# Designing a minibinder for a Treponema polymer-forming cytoskeletal protein

Target sequence: MKRNNKYKEKNVTVLGKETVFDGVMKFSETLQIEGKFIGAIDSQGSLYISKNADCRVQYIKAASIVVEGVIVGSLSAADKVDLKSGSSVKGDITAGRLRIADKVSFEGSVKMIKNNSFPEKNFFSIKSDQLKEQLSRE

Starting binder: DKAFELFIRLILLLMKNSKGSKESEELLKELFVAGKKAKEGGGEANFNIDGIRITASPDGVTIESVDDFEFSVKIEQ

Predicted complex (target, then binder):
Amino acid sequence: MKRNNKYKEKNVTVLGKETVFDGVMKFSETLQIEGKFIGAIDSQGSLYISKNADCRVQYIKAASIVVEGVIVGSLSAADKVDLKSGSSVKGDITAGRLRIADKVSFEGSVKMIKNNSFPEKNFFSIKSDQLKEQLSRE
Amino acid sequence: DKAFELFIRLILLLMKNSKGSKESEELLKELFVAGKKAKEGGGEANFNIDGIRITASPDGVTIESVDDFEFSVKIEQ
């Protein structure tokens, strides 16, 4: 049964709930981890950490990282890190976009980097002085 | 813990670490108004300041930036 981490048009590799992986994993498309992972992940693809997953990593590098389970270690995503409700992350996050849902437990440093994957029309810069002047008008 | 409260806390943290921003009382008024509108309407509240975009929605808070910056935070359930 599918949840919110569907990647309908791409291949998804799943490390199931009974899997215990210890080592360095590299992948190019999409990986979903439902079990226990120890080690490191080095990828340019998408990574999904399911609700029951427990990851103890030196680092995770990917394009995007969606977390529903538990991670201890460093996360680095060129695009986004999405901490879904109920997830727990202890460690540092580097991302172009960071989403933190309700009921997330997180402790660590966050480094925001330039996000090349949002061509949003309303991403504009307002200097602090201009914003303060607008706020004072009410 | 609610998304609105997280939204306000993250913005305050970022403004404290931002250069040239000292007018916290005025910013707090806008944050409360924007957050209240988003909560009441079920929509999104957006803040764009100093190249940082923060969006609050019923699903959570999103942070984006045009330039690198770093902060530390502890969020508990």
């Amino acid at each position: 049964m599918k949840r919110n981490n569907k990647y309908k048009e791409k291949n998804v590799t799943v490390l199931g709930k009974e899997t215990v992986f210890d080592g360095v994993m590299k992948f190019s498309e999409t990986l979903q981890i439902e079990g226990k992972f120890i080690g490191a992940i080095d990828s340019q693809g998408s990574l999904y950490i399911s609700k029951n997953a427990d990851c103890r990593v030196q680092y995770i590098k990917a394009a995007s990282i969606v977390v529903e389970g538990v991670i201890v270690g460093s996360l680095s995503a060129a695009d986004k890190v999405d901490l879904k409700s109920g997830s727990s992350v202890k460690g540092d996050i580097t991302a172009g976009r960071l989403r933190i849902a309700d009921k997330v437990s997180f402790e660590g440093s966050v480094k925001m980097i330039k996000n090349n994957s949002f061509p949003e029309k309303n991403f504009f810069s307002i200097k602090s002085d201009q914003l303060k002047e607008q706020l004072s008008r009410e | 813990d609610k998304a609105f409260e997280l939204f306000i806390r993250l913005i305050l943290l970022l403004m404290k670490n931002s250069k040239g921003s000292k007018e916290s009382e005025e910013l707090l008024k806008e944050l409360f108004v924007a957050g209240k509108k988003a909560k009441e309407g079920g929509g999104e509240a957006n803040f764009n300041i100093d190249g940082i975009r923060i969006t609050a929605s019923p699903d959570g808070v999103t942070i984006e930036s045009v330039d690198d910056f770093e902060f530390s935070v502890k969020i508990e359930q």

All structures and binding effects described here are computed predictions, not measurements.

## The binder's helices, strands and loops

Step 1. The starting binder, our first template, has no reliable placement on the target, so its contacts are unknown. Is mutating its isoleucine 11 to leucine, glutamate 26 to lysine, glutamate 64 to aspartate and valine 66 to asparagine neutral for binding?

Result: Yes, predicted to be neutral, so the template stays. Asp64 forms a salt bridge with target Arg97 and touches Phe118, while Asn66 meets target Glu120. The two helix mutations make no lasting contact.

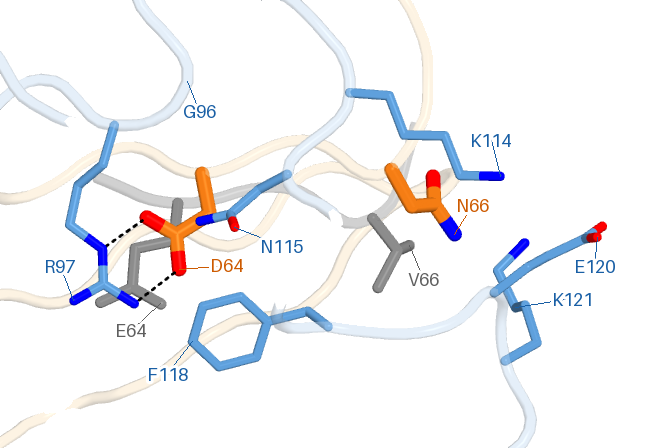
Glutamate 64 to aspartate and valine 66 to asparagine near target Arg97, Phe118 and Glu120, with old side chains gray, new ones orange and target residues blue. These views use one predicted model apiece and draw its polar contacts as dashes; some don't hold up in repeat predictions, and the text doesn't count them.

Step 2. If phenylalanine 71, in the binder's fourth strand, became leucine, would binding suffer?

Result: Yes, predicted binding suffers. Neither version docks convincingly, so contacts cannot say why.

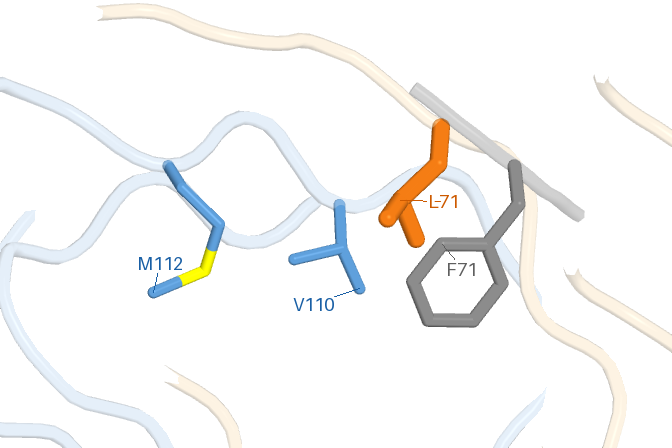
Phenylalanine 71 to leucine, with target Val110 and Met112.

Step 3. Would asparagine 48 to leucine in the first strand, with aspartate 68 to tryptophan in a loop, strengthen, weaken or preserve binding?

Result: Weaken it, by this estimate. Both trade polar groups for hydrophobic ones, but the placement remains uncertain and neither can be singled out.

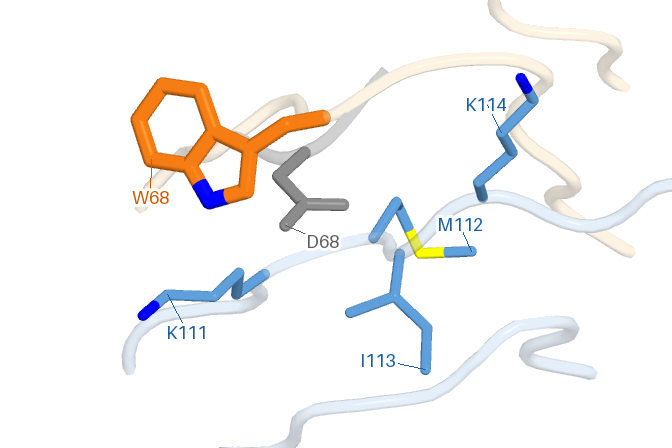
Aspartate 68 to tryptophan, with target Lys111 to Lys114.

Step 4. Is aspartate 68 to glutamine, alone, predicted to strengthen or weaken binding?

Result: Neither; predicted binding stays about the same. Removing this charge leaves the docking unresolved and the template unchanged.

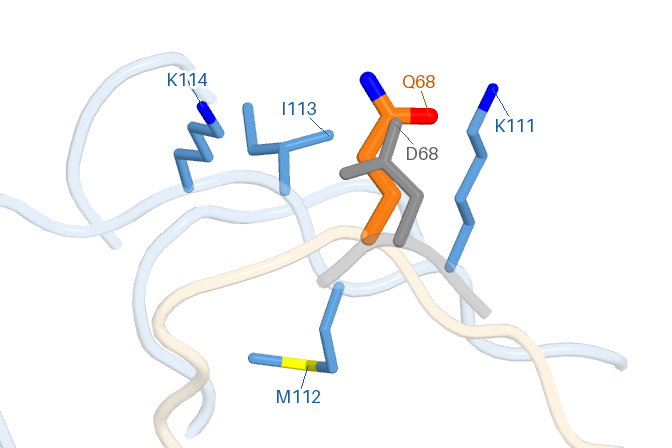
Aspartate 68 to glutamine, with target Lys111 to Lys114.

Step 5. Is glutamate 76 to proline, in the binder's tail, a neutral change?

Result: Yes, neutral in the prediction, and not kept. Proline restricts the backbone, but no clear docking emerges.

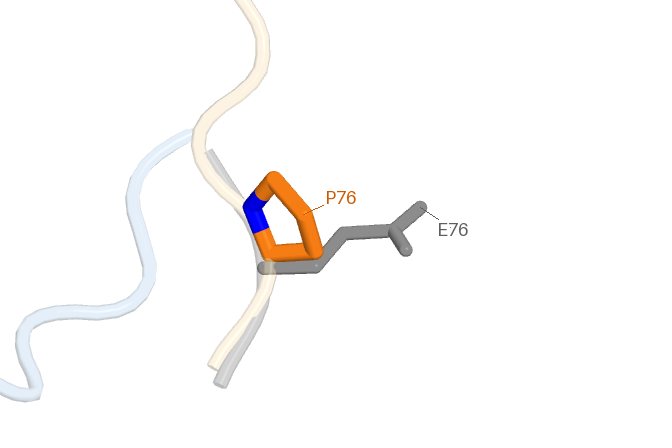
Glutamate 76 to proline, the old binder laid onto the new pose, with no target residue close enough to draw.

Step 6. If alanine 3, in the first helix, became methionine, would binding suffer?

Result: No, predicted binding improves, and this becomes the template. The binder now has a defined position, with Met3 against target Ala101 and Asp102. The longer, flexible side chain probably reaches a surface that alanine cannot.

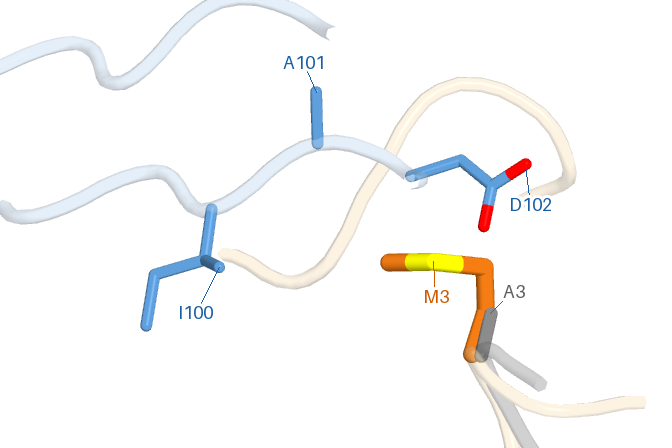
Alanine 3 to methionine by target Ala101 and Asp102, the old binder laid onto the new pose.

## The fourth strand and nearby loops

Step 7. Binder Leu6 rests on target Ile100, Lys37 has no regular partner, and Asp67 grazes target Met112 and Lys114. Binder Val73 lies against target Phe106 and pairs its backbone with Gly108. Would leucine 6 to isoleucine, lysine 37 to leucine, aspartate 67 to glycine and valine 73 to asparagine strengthen, weaken or preserve binding?

Result: Weaken it greatly, by this estimate, and the defined docking disappears. Polar Asn73 beside an aromatic ring is a plausible cause, though any of the four could contribute.

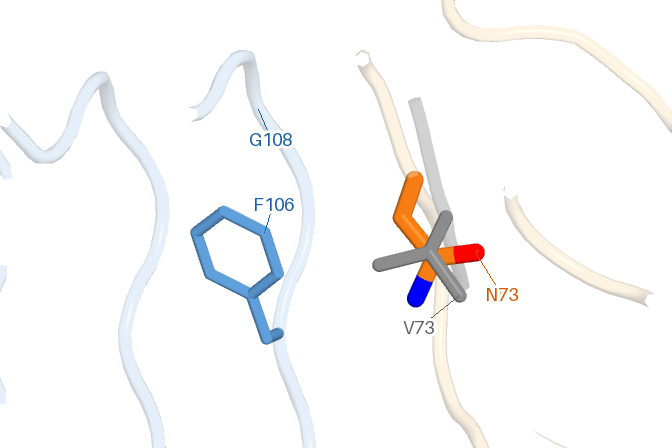
Valine 73 to asparagine, with target Phe106 and Gly108.

Step 8. Binder Ile75 sits against target Ile100 and Phe106, sharing a backbone hydrogen bond with the latter. Is isoleucine 75 to glutamate predicted to strengthen or weaken binding?

Result: Predicted to weaken it, leaving the placement uncertain. Burying a charge against this hydrophobic patch is probably costly.

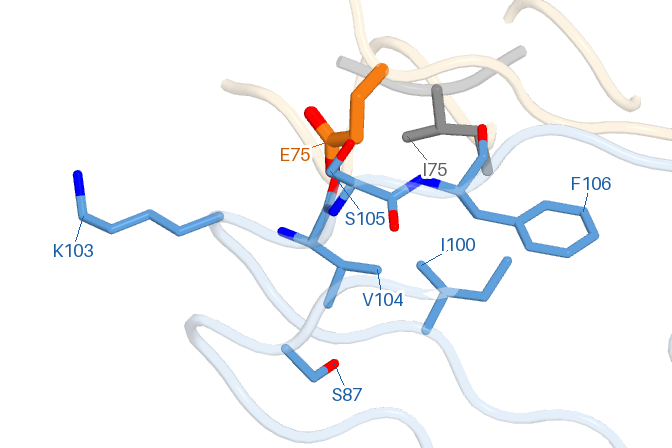
Isoleucine 75 to glutamate by target Ile100 and Phe106, the variant laid onto the earlier design's pose.

Step 9. Binder Pro58 has no lasting contact, Val66 and Asp67 skim the target around Lys114, and Val73 meets target Phe106. Is combining proline 58 to lysine, valine 66 to asparagine, aspartate 67 to valine and valine 73 to leucine neutral?

Result: No, it is predicted to be beneficial, and all four enter the template. Leu73 keeps valine's contacts, Asn66 and Val67 touch only lightly, and Lys58 stays free. The binder shifts, losing Arg53's contact with target Phe118 and Ser72's hydrogen bond to target Ser109. Leucine may suit Phe106, but the contacts do not explain the gain.

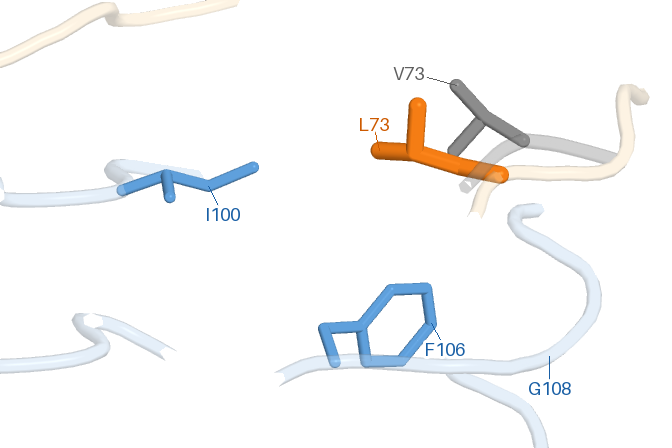
Valine 73 to leucine, with target Ile100, Phe106 and Gly108.

Step 10. Binder Asp68 hydrogen-bonds to the backbone of target Lys114. If aspartate 68 became glutamate, would binding suffer?

Result: No, modelled binding improves, and Glu68 is carried forward. It gives up that bond and only brushes target Lys111 to Lys114. However, the binder moves: Glu44 and Asn46 pair backbones with target Lys127 and Ser125, and Phe47 meets target Phe124. This added strand pairing probably explains the gain. Similarly long glutamine did not help an earlier template, so length alone may not suffice.

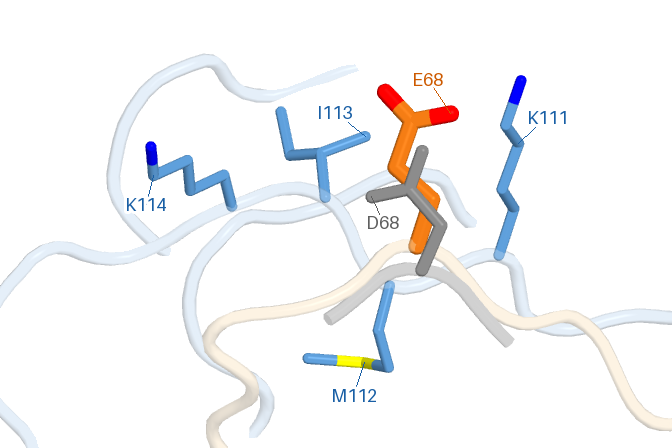
Aspartate 68 to glutamate by target Lys111 to Lys114, the old binder laid onto the new pose.

## Around target Phe124 and Arg97

Step 11. Binder Phe7 leans on target Phe124, and Ala45 lightly touches target Ser125 and Ile126. Would phenylalanine 7 to leucine with alanine 45 to aspartate strengthen, weaken or preserve binding?

Result: Weaken it sharply, by this estimate. Both positions lose their contacts, and the shifted binder also loses Met3's packing and Glu44's backbone bond. A smaller side chain at 7, a charge near hydrophobic residues at 45, or both may be responsible.

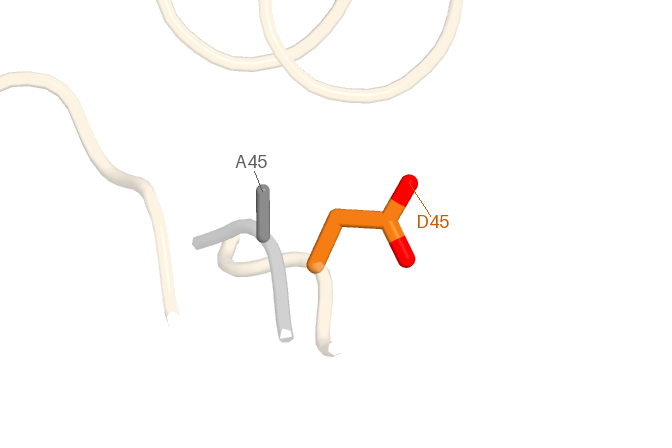
Alanine 45 to aspartate, the old binder laid onto the new pose, with no target residue close enough to draw.

Step 12. Binder Lys39 makes no regular contact, while Glu64 touches target Arg97 and Phe118 and hydrogen-bonds to Asn115. Is lysine 39 to isoleucine with glutamate 64 to aspartate predicted to strengthen or weaken binding?

Result: Predicted to strengthen it, so both join the template. Ile39 stays free, while Asp64 forms a salt bridge with target Arg97 and a hydrogen bond to Asn116. Binder Ser65 and Asn48 gain bonds to the backbone of target Gly96 and Pro119. The shorter acid may fit better, but it is not isolated here and brought no gain among step 1's mutations.

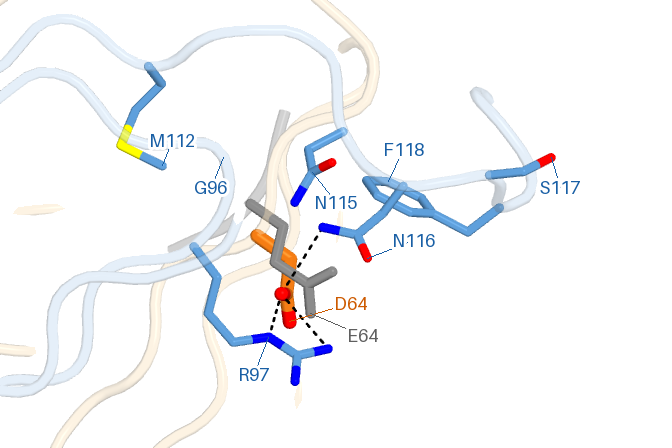
Glutamate 64 to aspartate, with target Arg97, Asn115, Asn116 and Phe118.

## The third strand and its surroundings

Step 13. Binder Leu31 and Glu70 rest on target Phe124 and Lys111, while binder Glu44 and Val61 pair backbones with target Lys127 and Ile100. Is combining leucine 31 to tyrosine, glutamate 44 to aspartate, valine 61 to proline and glutamate 70 to serine neutral?

Result: No, it is predicted to be very detrimental. All four keep their partners, but Ala38 leaves target Ile126, and the bonds gained by Asn48 and Ser65 vanish. Proline, lacking a backbone NH, may distort the strand, though the blame cannot be assigned.

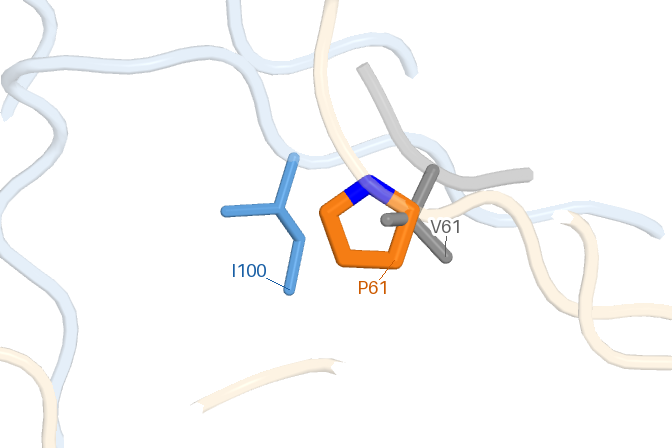
Valine 61 to proline, with target Ile100.

Step 14. Binder Leu28 has no steady partner, and Asp59's backbone hydrogen-bonds to target Arg99. If leucine 28 became tyrosine and aspartate 59 became lysine, would binding suffer?

Result: Yes, computed binding suffers. Tyr28 stays free, Lys59 bonds to target Asp102's backbone instead, and Ser65 loses backbone bonds to target Gly96 and Asn116. A positive charge near Arg99 may be unfavorable, or tyrosine may disturb the binder's fold.

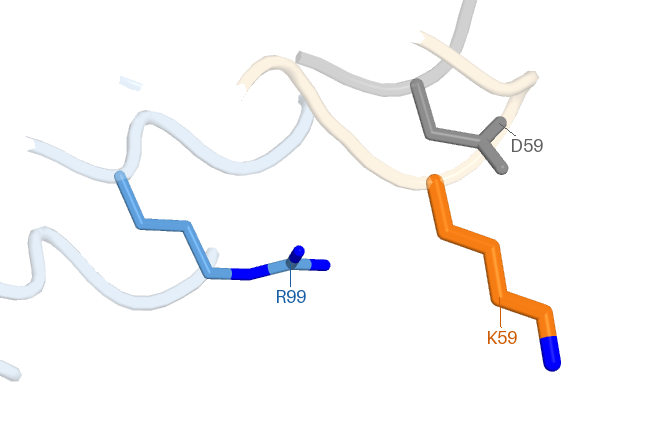
Aspartate 59 to lysine, with target Arg99.

Step 15. Binder Ser24 has no lasting contact, and Ser72 grazes target Gly108 and Ser109. Would serine 24 to aspartate with serine 72 to asparagine strengthen, weaken or preserve binding?

Result: Preserve it, by this estimate, so the template stands. Asn72 touches as lightly as serine, and Asp24 hydrogen-bonds to target Asn122. That bond may merely replace one to water.

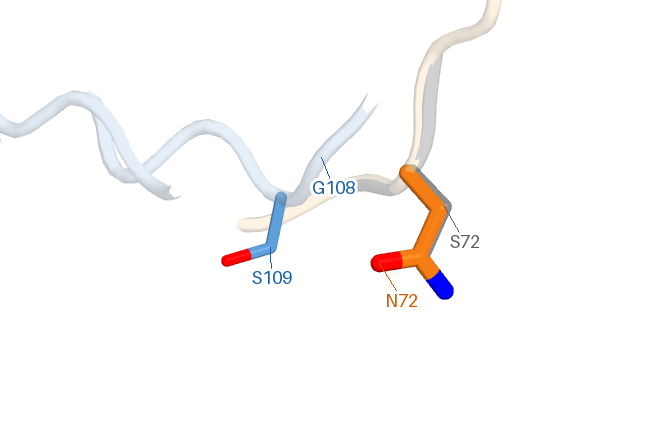
Serine 72 to asparagine, with target Gly108 and Ser109.

Step 16. Binder Thr62 lies against target Arg97. Is threonine 62 to methionine predicted to strengthen or weaken binding?

Result: Predicted to weaken it. Met62 still touches Arg97, but binder Asn48 loses its contact with target Phe118 and its bonds to Pro119 and Lys121. Threonine's compact, branched shape probably supports the strand and its neighbors better.

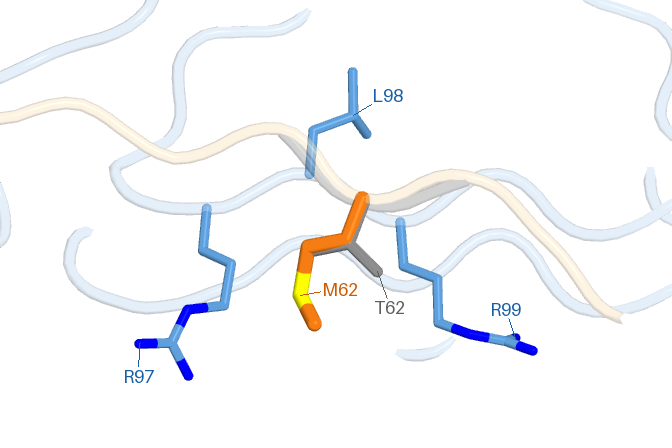
Threonine 62 to methionine, with target Arg97, Leu98 and Arg99.

Step 17. Binder Met3 touches target Ala101 and Asp102, Glu68 skims target Lys111 to Lys114, and Asn46 and Phe69 pair backbones with target Ser125 and Met112. Is combining methionine 3 to glutamine, asparagine 46 to aspartate, glutamate 68 to lysine and phenylalanine 69 to aspartate neutral?

Result: No, it is predicted to be detrimental. Both backbone pairings survive and Asp46 adds a contact with target Phe123, but Gln3 loses Ala101 and Lys68 grazes only Met112. Reduced hydrophobic packing or repulsion from the target's lysines could each contribute.

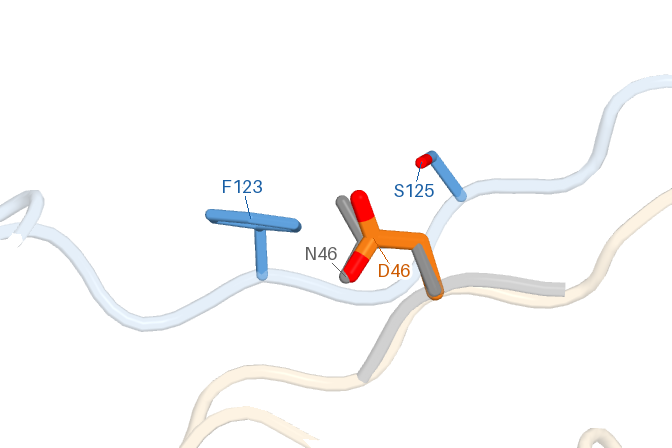
Asparagine 46 to aspartate, with target Phe123 and Ser125.

Step 18. Binder Ile63 pairs its backbone with target Leu98 and nestles against Met112. If isoleucine 63 became tryptophan, would binding suffer?

Result: Yes, predicted binding suffers severely, and no reliable docking remains. The large rigid ring probably cannot fit between the paired strands.

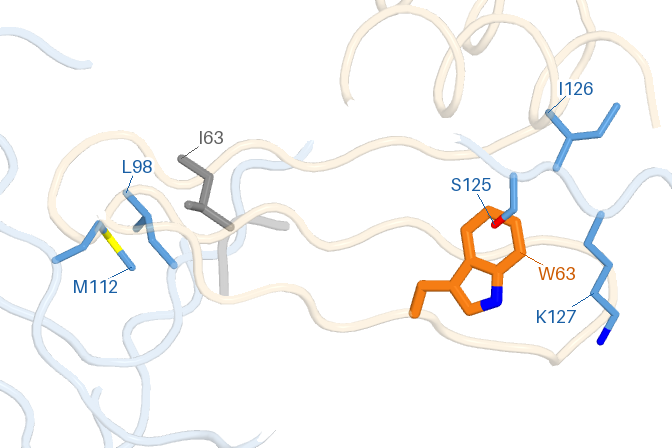
Isoleucine 63 to tryptophan by target Leu98 and Met112, the variant laid onto the earlier design's pose.

## The whole interface

The best design is the template from step 12, which keeps the mutations of steps 6, 9, 10 and 12. It is predicted to bind far better than the start, with a confidently modelled interface.

Final binder: DKMFELFIRLILLLMKNSKGSKESEELLKELFVAGKKAIEGGGEANFNIDGIRITASKDGVTIDSNVEFEFSLKIEQ

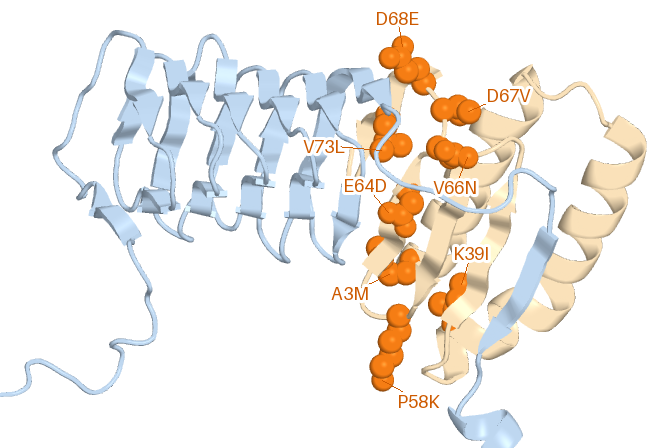
The final complex, with the target pale blue, the binder pale orange and side chains that differ from the start as orange spheres.

The predictions favor a binder that pairs backbones with three target segments: binder 44–48 with target Phe123 to Lys127, 61–65 with Gly96 to Ile100, and 69–75 with Phe106 to Met112.

They favor fitted hydrophobic side chains on the binder: Met3 at target Ala101, Leu6 and Ile75 at Ile100, Leu73 and Ile75 at Phe106, Ile63 at Met112, and Leu31, Ala45 and Phe47 around Phe124. The favored polar residues are Asp64 facing target Arg97 with compact Thr62 nearby, Asn48 bonding to the target's Pro119–Lys121 loop, and Glu68, which seems to act indirectly.

Single mutations argue against a charge at 75, tryptophan at 63, methionine at 62 and, on the starting binder, leucine at 71. Polar residues at 73, a charge at 45 and proline at 61 are suspect too, though they were tested only alongside other mutations.